Binder Side Chains Against a Bacterial IPExxxVDY Family Protein

Our target was an IPExxxVDY family protein from the bacterium Robiginitalea, and the chain we worked with may be only one domain of it.

Target sequence: MGATLNIWEDLLQDTTFGLFAIHSQLEDYALAYALNQACSIKLRRLREDLELDRQVNFPLFQYKDEANQREWTLVRNSGISTGAGPAAGLFPDEPSHRRHYLIPEKKEVDYFLKLDGEDGEQKLVARLLSVEKIITAYRLEASELKSKQNLIF

The binder was a minibinder of 75 residues, built mostly from helices.

Starting binder sequence: SEEEFYEMLEEDPKLKEQFEEYKREAEELGVPFSLEVFMMAAGGEYPEDVVEEYKDQLTPEEREKLVEVLKKVFN

Computed backbone of the complex, before any changes:
């Protein structure tokens, strides 16, 4: 039975991604630039934002590393509602410009770096921490997040 | 912030060279100068998309020229 579990763990590894939290006060484009330099990658802003509930957009910066079969995606945890129409206010005391979080249970995290493809996780965190304007960075287990479905994109 | 930007320039000769080119090209074409516009393009935003975000602050002529400046500096 142990060998069967190892086979399933290998299959799940093929369908999962690395997830890293980044605490930084940089704007997303400035952080993307810094990451490109530190990691020797070429994050570019995608033309389509990640859209939640058709009213909240999250800009995505992505780099597809064909040589290593790896895909990097940077996304801000906080989004701003694009629906400026009448407040759909069941809660009239809430402002229409409230911040919305991609992962609400991790409001303290400024950015997520999603990495499809594997290895060098210890080295990646060390590389992230080498960036002066990154306050801290660490790996998260996406499977332990309540809102993990928001990271499937 | 503006202070964080200038700190980045002092530590990154390539970015500093691009910034000086941006300043030169923008002045020659008479296009408004913006640190935020420069950094958005440096961070991998497409020039056309950056300019579209600020279209209310630019004339149609300024928009075309700014796209040209950003493409020249970063492409």
């Amino acid at each position: 039975m142990g060998a069967t579990l190892n086979i399933w763990e290998d299959l799940l590894q093929d369908t999962t991604f690395g997830l890293f939290a980044i605490h930084s006060q940089l704007e997303d484009y400035a952080l993307a630039y810094a990451l490109n330099q530190a990691c020797s990658i070429k994050l570019r802003r995608l033309r389509e934002d990640l859209e939640l509930d058709r009213q909240v957009n999250f800009p995505l910066f992505q780099y597809k590393d064909e040589a290593n079969q790896r895909e990097w995606t940077l996304v801000r945890n906080s989004g701003i509602s694009t629906g400026a129409g009448p407040a759909a206010g069941l809660f009239p005391d809430e402002p229409s410009h409230r911040r919305h979080y991609l992962i609400p249970e991790k409001k303290e995290v400024d950015y997520f770096l999603k990495l499809d493809g594997e290895d060098g996780e210890q080295k990646l965190v060390a590389r992230l921490l080498s960036v002066e304007k990154i306050i801290t960075a660490y790996r998260l287990e996406a499977s332990e997040l309540k809102s993990k479905q928001n990271l499937i994109f | 912030s503006e202070e964080e930007f200038y700190e980045m320039l002092e530590e990154d000769p390539k970015l500093k060279e691009q910034f000086e080119e941006y300043k030169r090209e923008a002045e020659e074409l008479g296009v408004p100068f913006s640190l935020e516009v420069f950094m958005m393009a440096a961070g991998g935003e497409y020039p056309e998309d950056v300019v579209e975000e600020y279209k209310d602050q630019l004339t149609p002529e300024e928009r075309e020229k700014l796209v040209e400046v950003l493409k020249k500096v970063f492409n």

Nothing here was measured at the bench: the structures and the outcomes alike came out of a structure prediction model.

The site on the target had three parts. The first was a helical face with Tyr29, Ala30 and Tyr33, with Gln25 and Leu26 in the loop just before it. The second was a positively charged loop carrying Arg44, Arg45 and Arg47, with Phe61 nearby. The third was a loop where Glu132 sat beside Lys133. In the starting model, the binder's helix 1 ran near Lys133 and Tyr33, its helix 3 lay against Tyr29 and Ala30, and its loop residues Glu45 and Tyr46 met the arginines, helped by Asp49 at the start of helix 4.

Each candidate was one swap made on the current lead, which at first was the starting binder.

1. The first candidate carried L15F, on the binder's helix 2, and it was expected to be a weaker binder than the current lead, which stayed in place. Leu15 had rested against the target's Tyr33. With Phe15 the model settled on no dependable placement, so there were no new contacts to read. Phenylalanine is bulkier than leucine, and perhaps the space beside Tyr33 was too small for it.

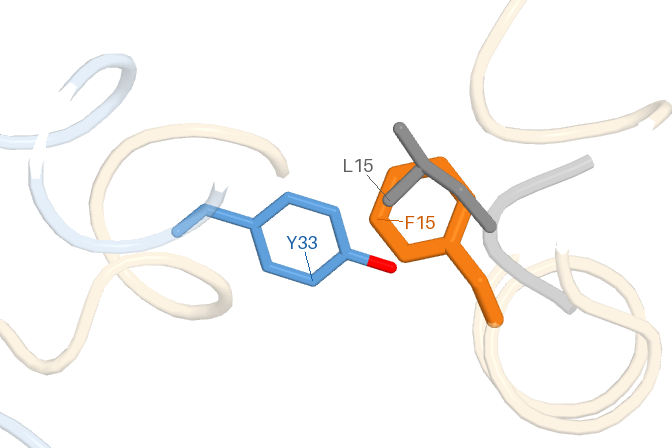
L15F beside the target's Tyr33, with the old side chain in gray, the new one in orange and the target in blue. In every panel, a dashed line is a polar contact in that particular model; only those that persist from model to model count as bonds in the text.

2. Next came Y46D, in the loop between the binder's helices 3 and 4, and the swap was predicted to be very harmful, so the lead did not change. Tyr46 had lain against the target's Arg47. Aspartate could in principle attract an arginine, yet the model found no reliable pose. A likely reason is that the small acid gave up the broad aromatic surface of tyrosine.

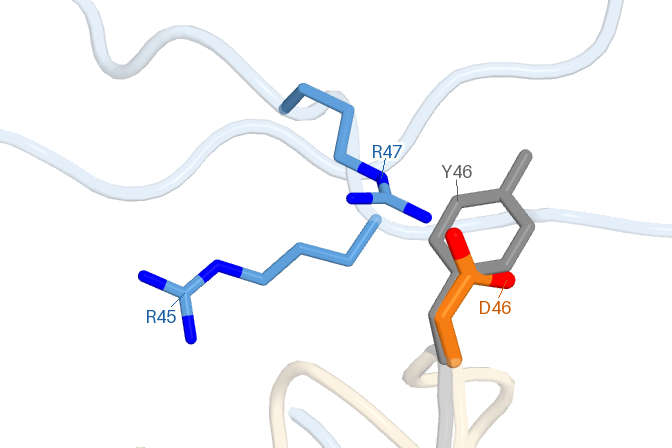
Y46D laid onto the earlier design's pose, with the target's Arg45 and Arg47.

3. The third candidate was E36I, on helix 3 of the binder, and it was expected to reduce affinity greatly; we kept the current lead. Glu36 had formed a hydrogen bond with the target's Tyr29. Isoleucine has no polar group in its side chain to replace that bond, which may be part of the cost. The binding pose itself became uncertain.

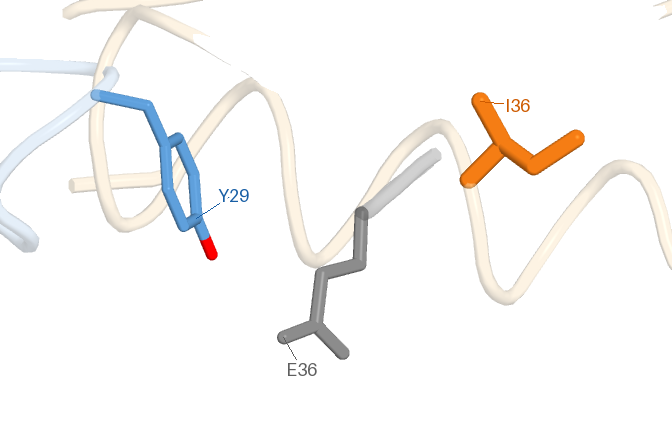
E36I laid onto the earlier design's pose, with the target's Tyr29.

4. Then we looked at E45D, in the binder's loop, and the modelled interaction got much weaker, so the lead held. Glu45 had paired its charge with the target's Arg45 and also touched Phe61, despite having the acid Asp28 close by. Aspartate keeps the negative charge but is shorter. It may not have reached as well, though with no trustworthy pose that remains a guess.

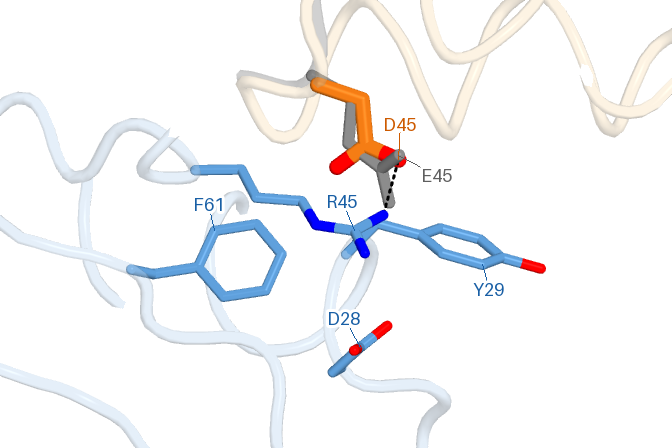
E45D with the target's Asp28, Tyr29, Arg45 and Phe61.

5. With A42I, on the binder's helix 3, the candidate was predicted to be a far weaker binder, and it was set aside. Ala42 had only grazed the target's Tyr33. Isoleucine is larger and branched, and crowding at a tight spot is a plausible explanation. The model offered no confident arrangement to confirm it.

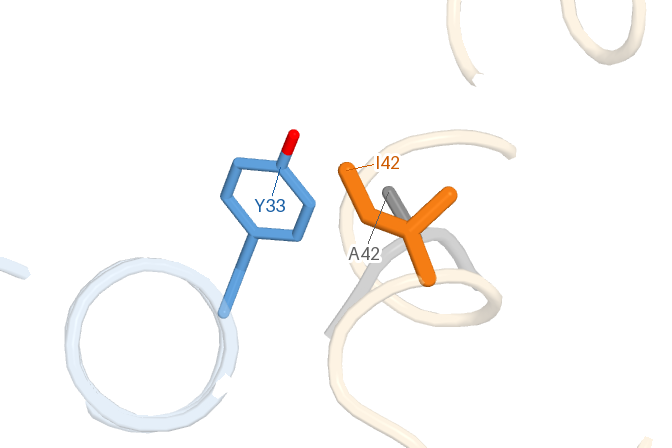
A42I near the target's Tyr33.

6. M40V, also on helix 3 of the binder, was expected to reduce affinity, by a plain margin rather than a large one, and the lead stayed. Met40 had been in contact with the target's Tyr29. Valine is also greasy but shorter, so it probably covered less of that ring. Here too the pose was unsettled.

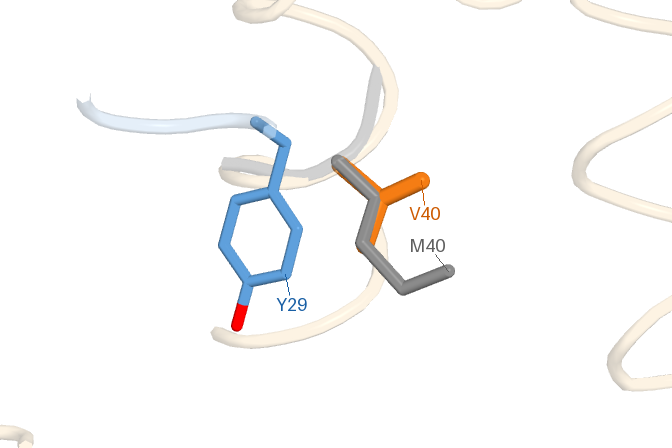
M40V near the target's Tyr29.

7. A42Y returned to the binder's position 42 with an aromatic side chain, and it was predicted to be strongly harmful; the lead was unchanged. Tyrosine might have been hoped to add contact with the target's Tyr33, which alanine had only brushed. Instead the model lost its confidence in the complex. As with isoleucine, the added bulk is the simplest suspect.

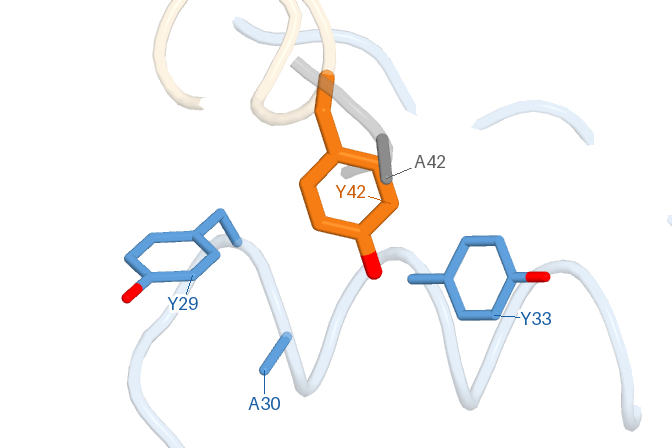
A42Y with the target's Tyr29, Ala30 and Tyr33.

8. The next candidate was F5L, on the binder's helix 1, and it was expected to enhance affinity by a large margin, so it became the current lead. Phe5 had made no lasting contact with the target, whereas Leu5 lay against Tyr29. Nearby on the same helix, Glu4 now met the target's Leu26, Glu7 touched Lys133 and Met8 reached Ala30. Both side chains are greasy, so greasiness alone cannot explain the gain; the smaller size of leucine may have let the helix sit better.

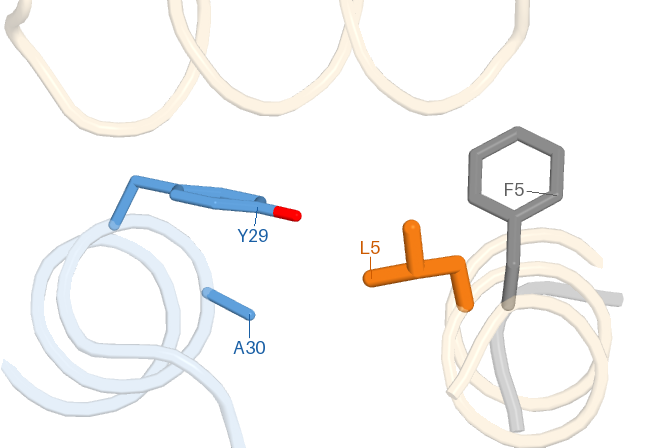
F5L with the target's Tyr29 and Ala30.

9. On this new lead we tried A42K, on the binder's helix 3, and the swap was predicted to be harmless, neither better nor worse, so it was not carried forward. Lys42 lay against the target's Tyr33, more firmly than alanine had. At the binder's far end, Phe74 touched the target's Arg44 and the backbone of Asn75 hydrogen-bonded to it, while Glu4 let go of Leu26. These gains and losses may simply have balanced.

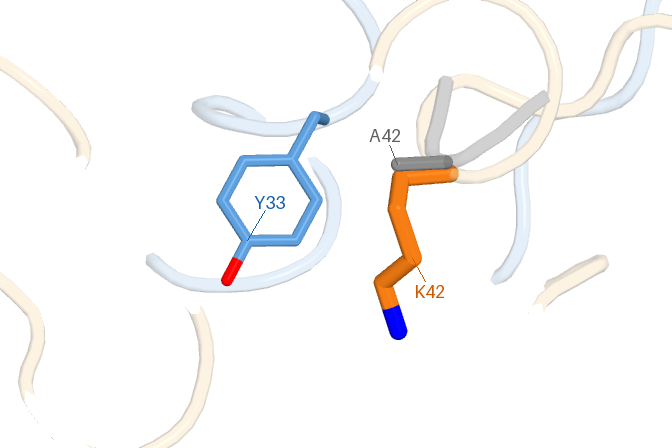
A42K with the target's Tyr33.

10. Y46D was tried again, this time on the improved binder, and the modelled interaction still got much weaker; the lead stayed. Tyr46 had been lying across the target's Arg44 and Arg47, but Asp46 scarcely met Arg44. Elsewhere, Glu36 lost its hydrogen bond to Tyr29, Glu45 its contact with Tyr29, and Glu4 its contact with Leu26. Once more, aspartate's charge did not appear to make up for the lost aromatic surface.

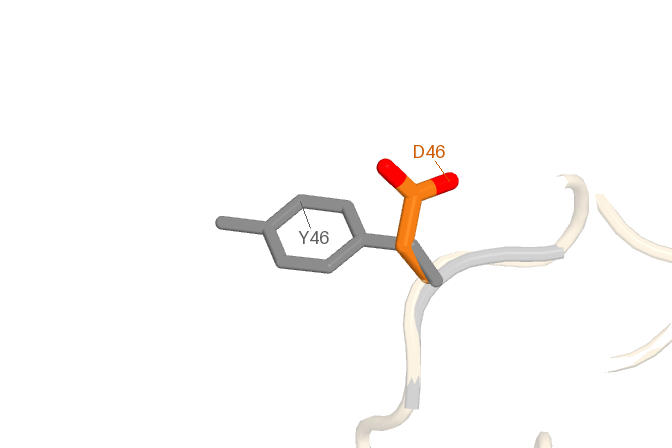
Y46D with the old binder laid onto the new pose; no target residue is close enough to be drawn.

11. N75Q changed the binder's last residue, and the candidate was expected to bind about as well as the current lead, which we kept. Neither Asn75 nor Gln75 held any steady contact with the target. The two side chains are both polar and differ little in length, so a neutral result fits.

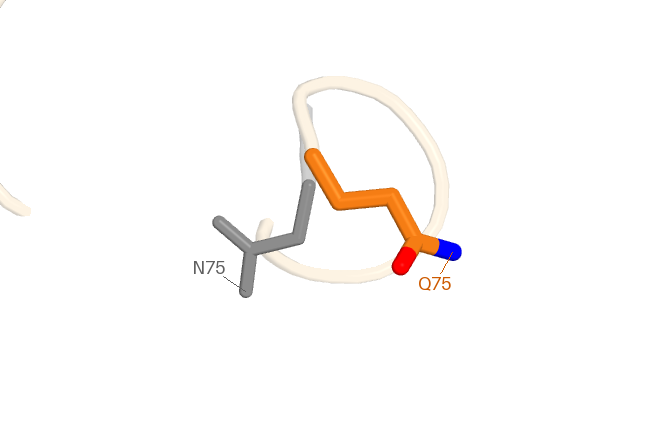
N75Q, with no target residue close enough to be drawn.

12. T59S, in a loop of the binder, was likewise predicted to leave affinity essentially unchanged, and the lead remained. Position 59 had no steady contact with the target before or after. Glu4 did lose its touch on the target's Leu26, but that came with no clear change in the prediction.

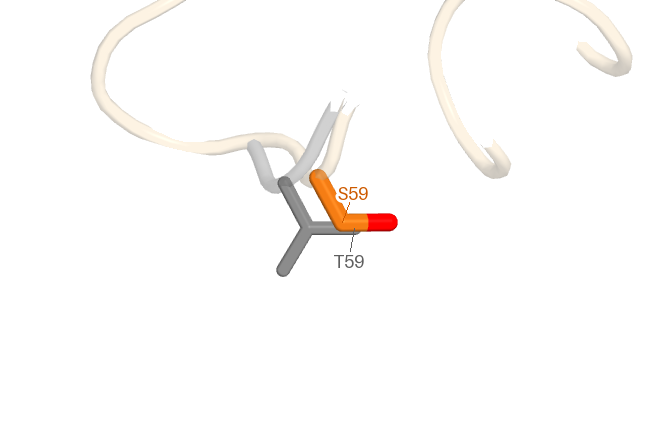
T59S, with no target residue close enough to be drawn.

13. L15V went back to helix 2 of the binder, and it was expected to be a much weaker binder, so it was dropped. Val15 still lay against the target's Tyr33, and Ala42 now joined it there. But Asp12 lost its hydrogen bond to Tyr33, and Glu4 its contact with Leu26. Valine is smaller than leucine, and it probably filled the space beside Tyr33 less well.

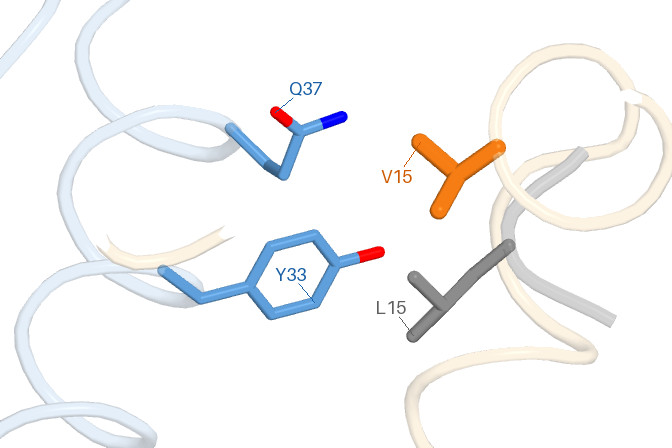
L15V with the target's Tyr33 and Gln37.

14. Y46P put a proline in the binder's loop, and it was predicted to be severely harmful; the lead held. Tyr46 had covered the target's Arg44 and Arg47, while Pro46 only skimmed Arg45. Glu45, next door, also lost its contact with Tyr29. Proline is compact and not aromatic, so it likely offered the arginines too little surface.

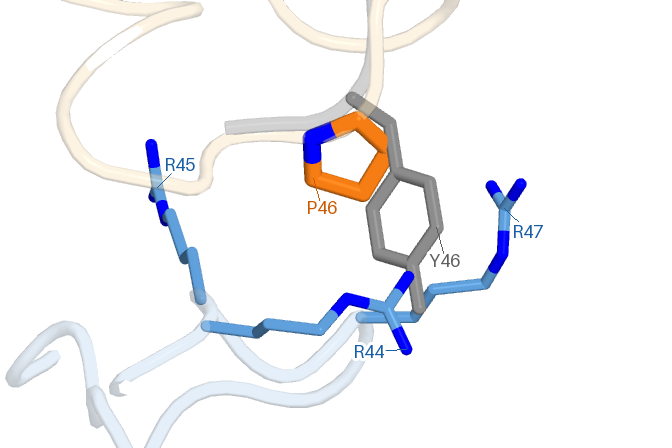
Y46P with the target's Arg44, Arg45 and Arg47.

15. With E45M, in the same loop of the binder, affinity was expected to stay about level, and the swap was not adopted. Met45 gave up the charge pairing with the target's Arg45 but kept the contacts with Tyr29, Arg45 and Phe61. It also removed a negative charge from beside Asp28. Methionine is long, like glutamate, so reach may count for more here than charge.

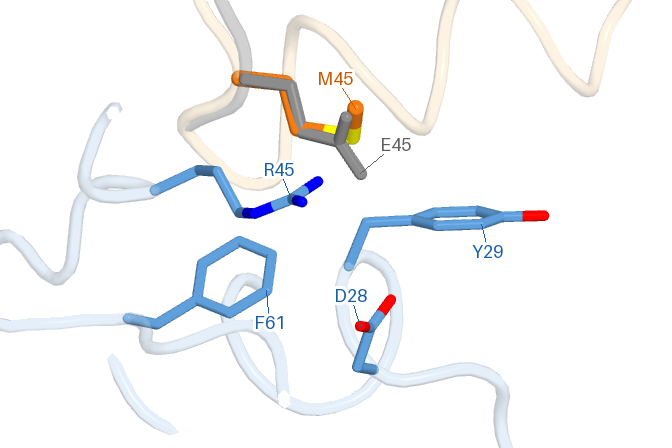
E45M with the target's Asp28, Tyr29, Arg45 and Phe61.

16. E36P, on the binder's helix 3, was predicted to be harmless, with the lead left as it was. Pro36 lost the hydrogen bond to the target's Tyr29 and hardly met that residue, and Glu4 came away from Leu26. So losing the bond need not be costly by itself. The contacts do not explain why proline was tolerated here when isoleucine had not been.

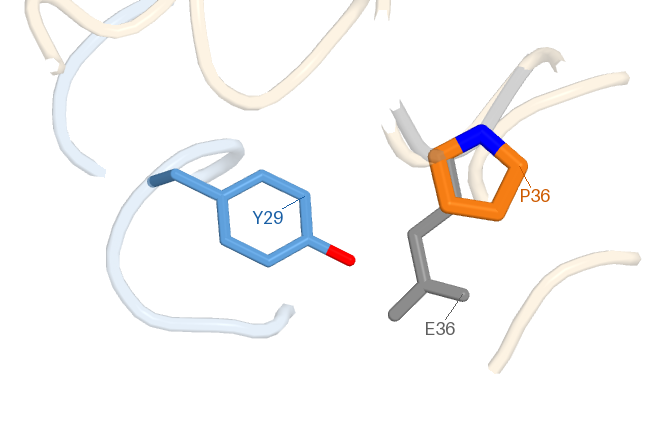
E36P with the target's Tyr29.

17. E4L, on helix 1 of the binder, was expected to be a stronger binder, by a plain margin, and it became the current lead, joining F5L. Glu4 had touched only the target's Leu26; Leu4 met Gln25, Leu26 and Lys133. The binder's Glu11 also gained a salt bridge with Lys133. A greasy side chain probably suits Leu26 better than a charged one.

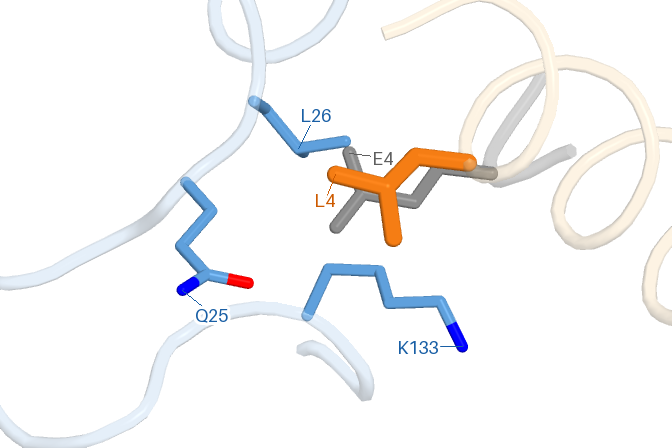
E4L with the target's Gln25, Leu26 and Lys133.

18. E36I was then repeated on the newest lead, and again it was expected to reduce affinity greatly, so nothing changed. This time Glu36 had only skimmed the target's Tyr29, so little contact was there to lose. The model gave no dependable pose for Ile36, and the contacts leave the size of the drop unexplained.

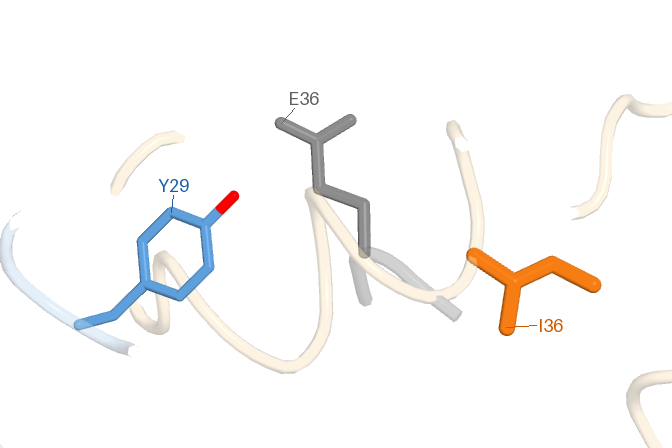
E36I laid onto the earlier design's pose, with the target's Tyr29.

19. L15V also came back, on the binder's helix 2, and the modelled interaction got weaker, though the drop was not as large as before; the lead stood. Val15 kept its contact with the target's Tyr33, and Met8 moved onto that residue as well. Those contacts alone would not predict a loss. Valine's smaller size remains the likeliest reason.

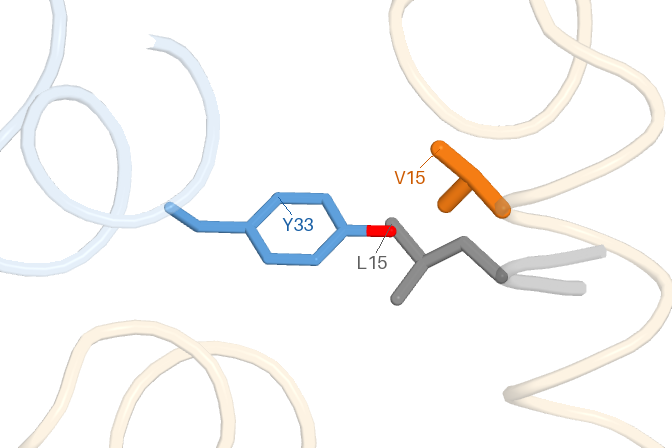
L15V with the target's Tyr33.

The best candidate overall was therefore the starting binder with two swaps, F5L and E4L, and it was predicted to bind far more strongly than the start.

Final binder sequence: SEELLYEMLEEDPKLKEQFEEYKREAEELGVPFSLEVFMMAAGGEYPEDVVEEYKDQLTPEEREKLVEVLKKVFN

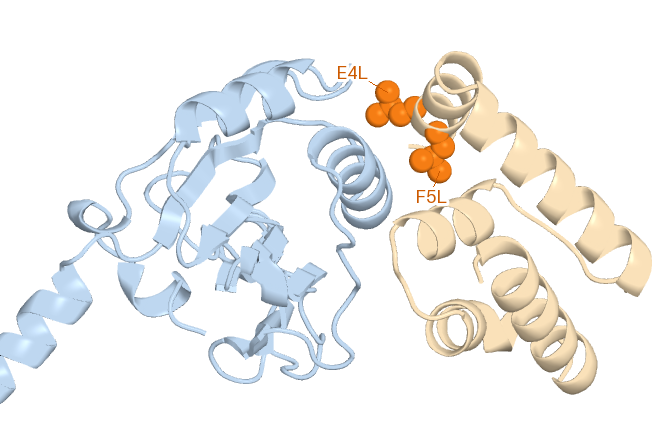
The whole final complex, with the target in pale blue, the binder in pale orange and the side chains that differ from the start as orange spheres.

What does this target want from a binder? Along helix 1, the predictions favor leucine at positions 4 and 5, where it meets the target's Leu26 and Tyr29, with acids at 7 and 11 to pair with Lys133. Those acids were never varied, so their value is inferred from contacts alone. At position 15, leucine was favored beside Tyr33 over both the larger phenylalanine and the smaller valine. At position 40, methionine was favored over valine against Tyr29.

In the loop, position 46 calls for a broad aromatic side chain over Arg44 and Arg47; aspartate and proline both fared far worse. Position 45 seems to need length: methionine matched glutamate, while the shorter aspartate did not. Asp49, also untested, pairs with Arg47.

Some positions need caution more than improvement. At 42, isoleucine and tyrosine are best avoided, while lysine was tolerated, though on a later lead than the other two. At 36, isoleucine is best avoided, for reasons the contacts do not settle. Positions 59 and 75, away from the interface, accepted small changes without gain. All of this is what the predictions favor, and whether any of these binders truly binds is still unknown.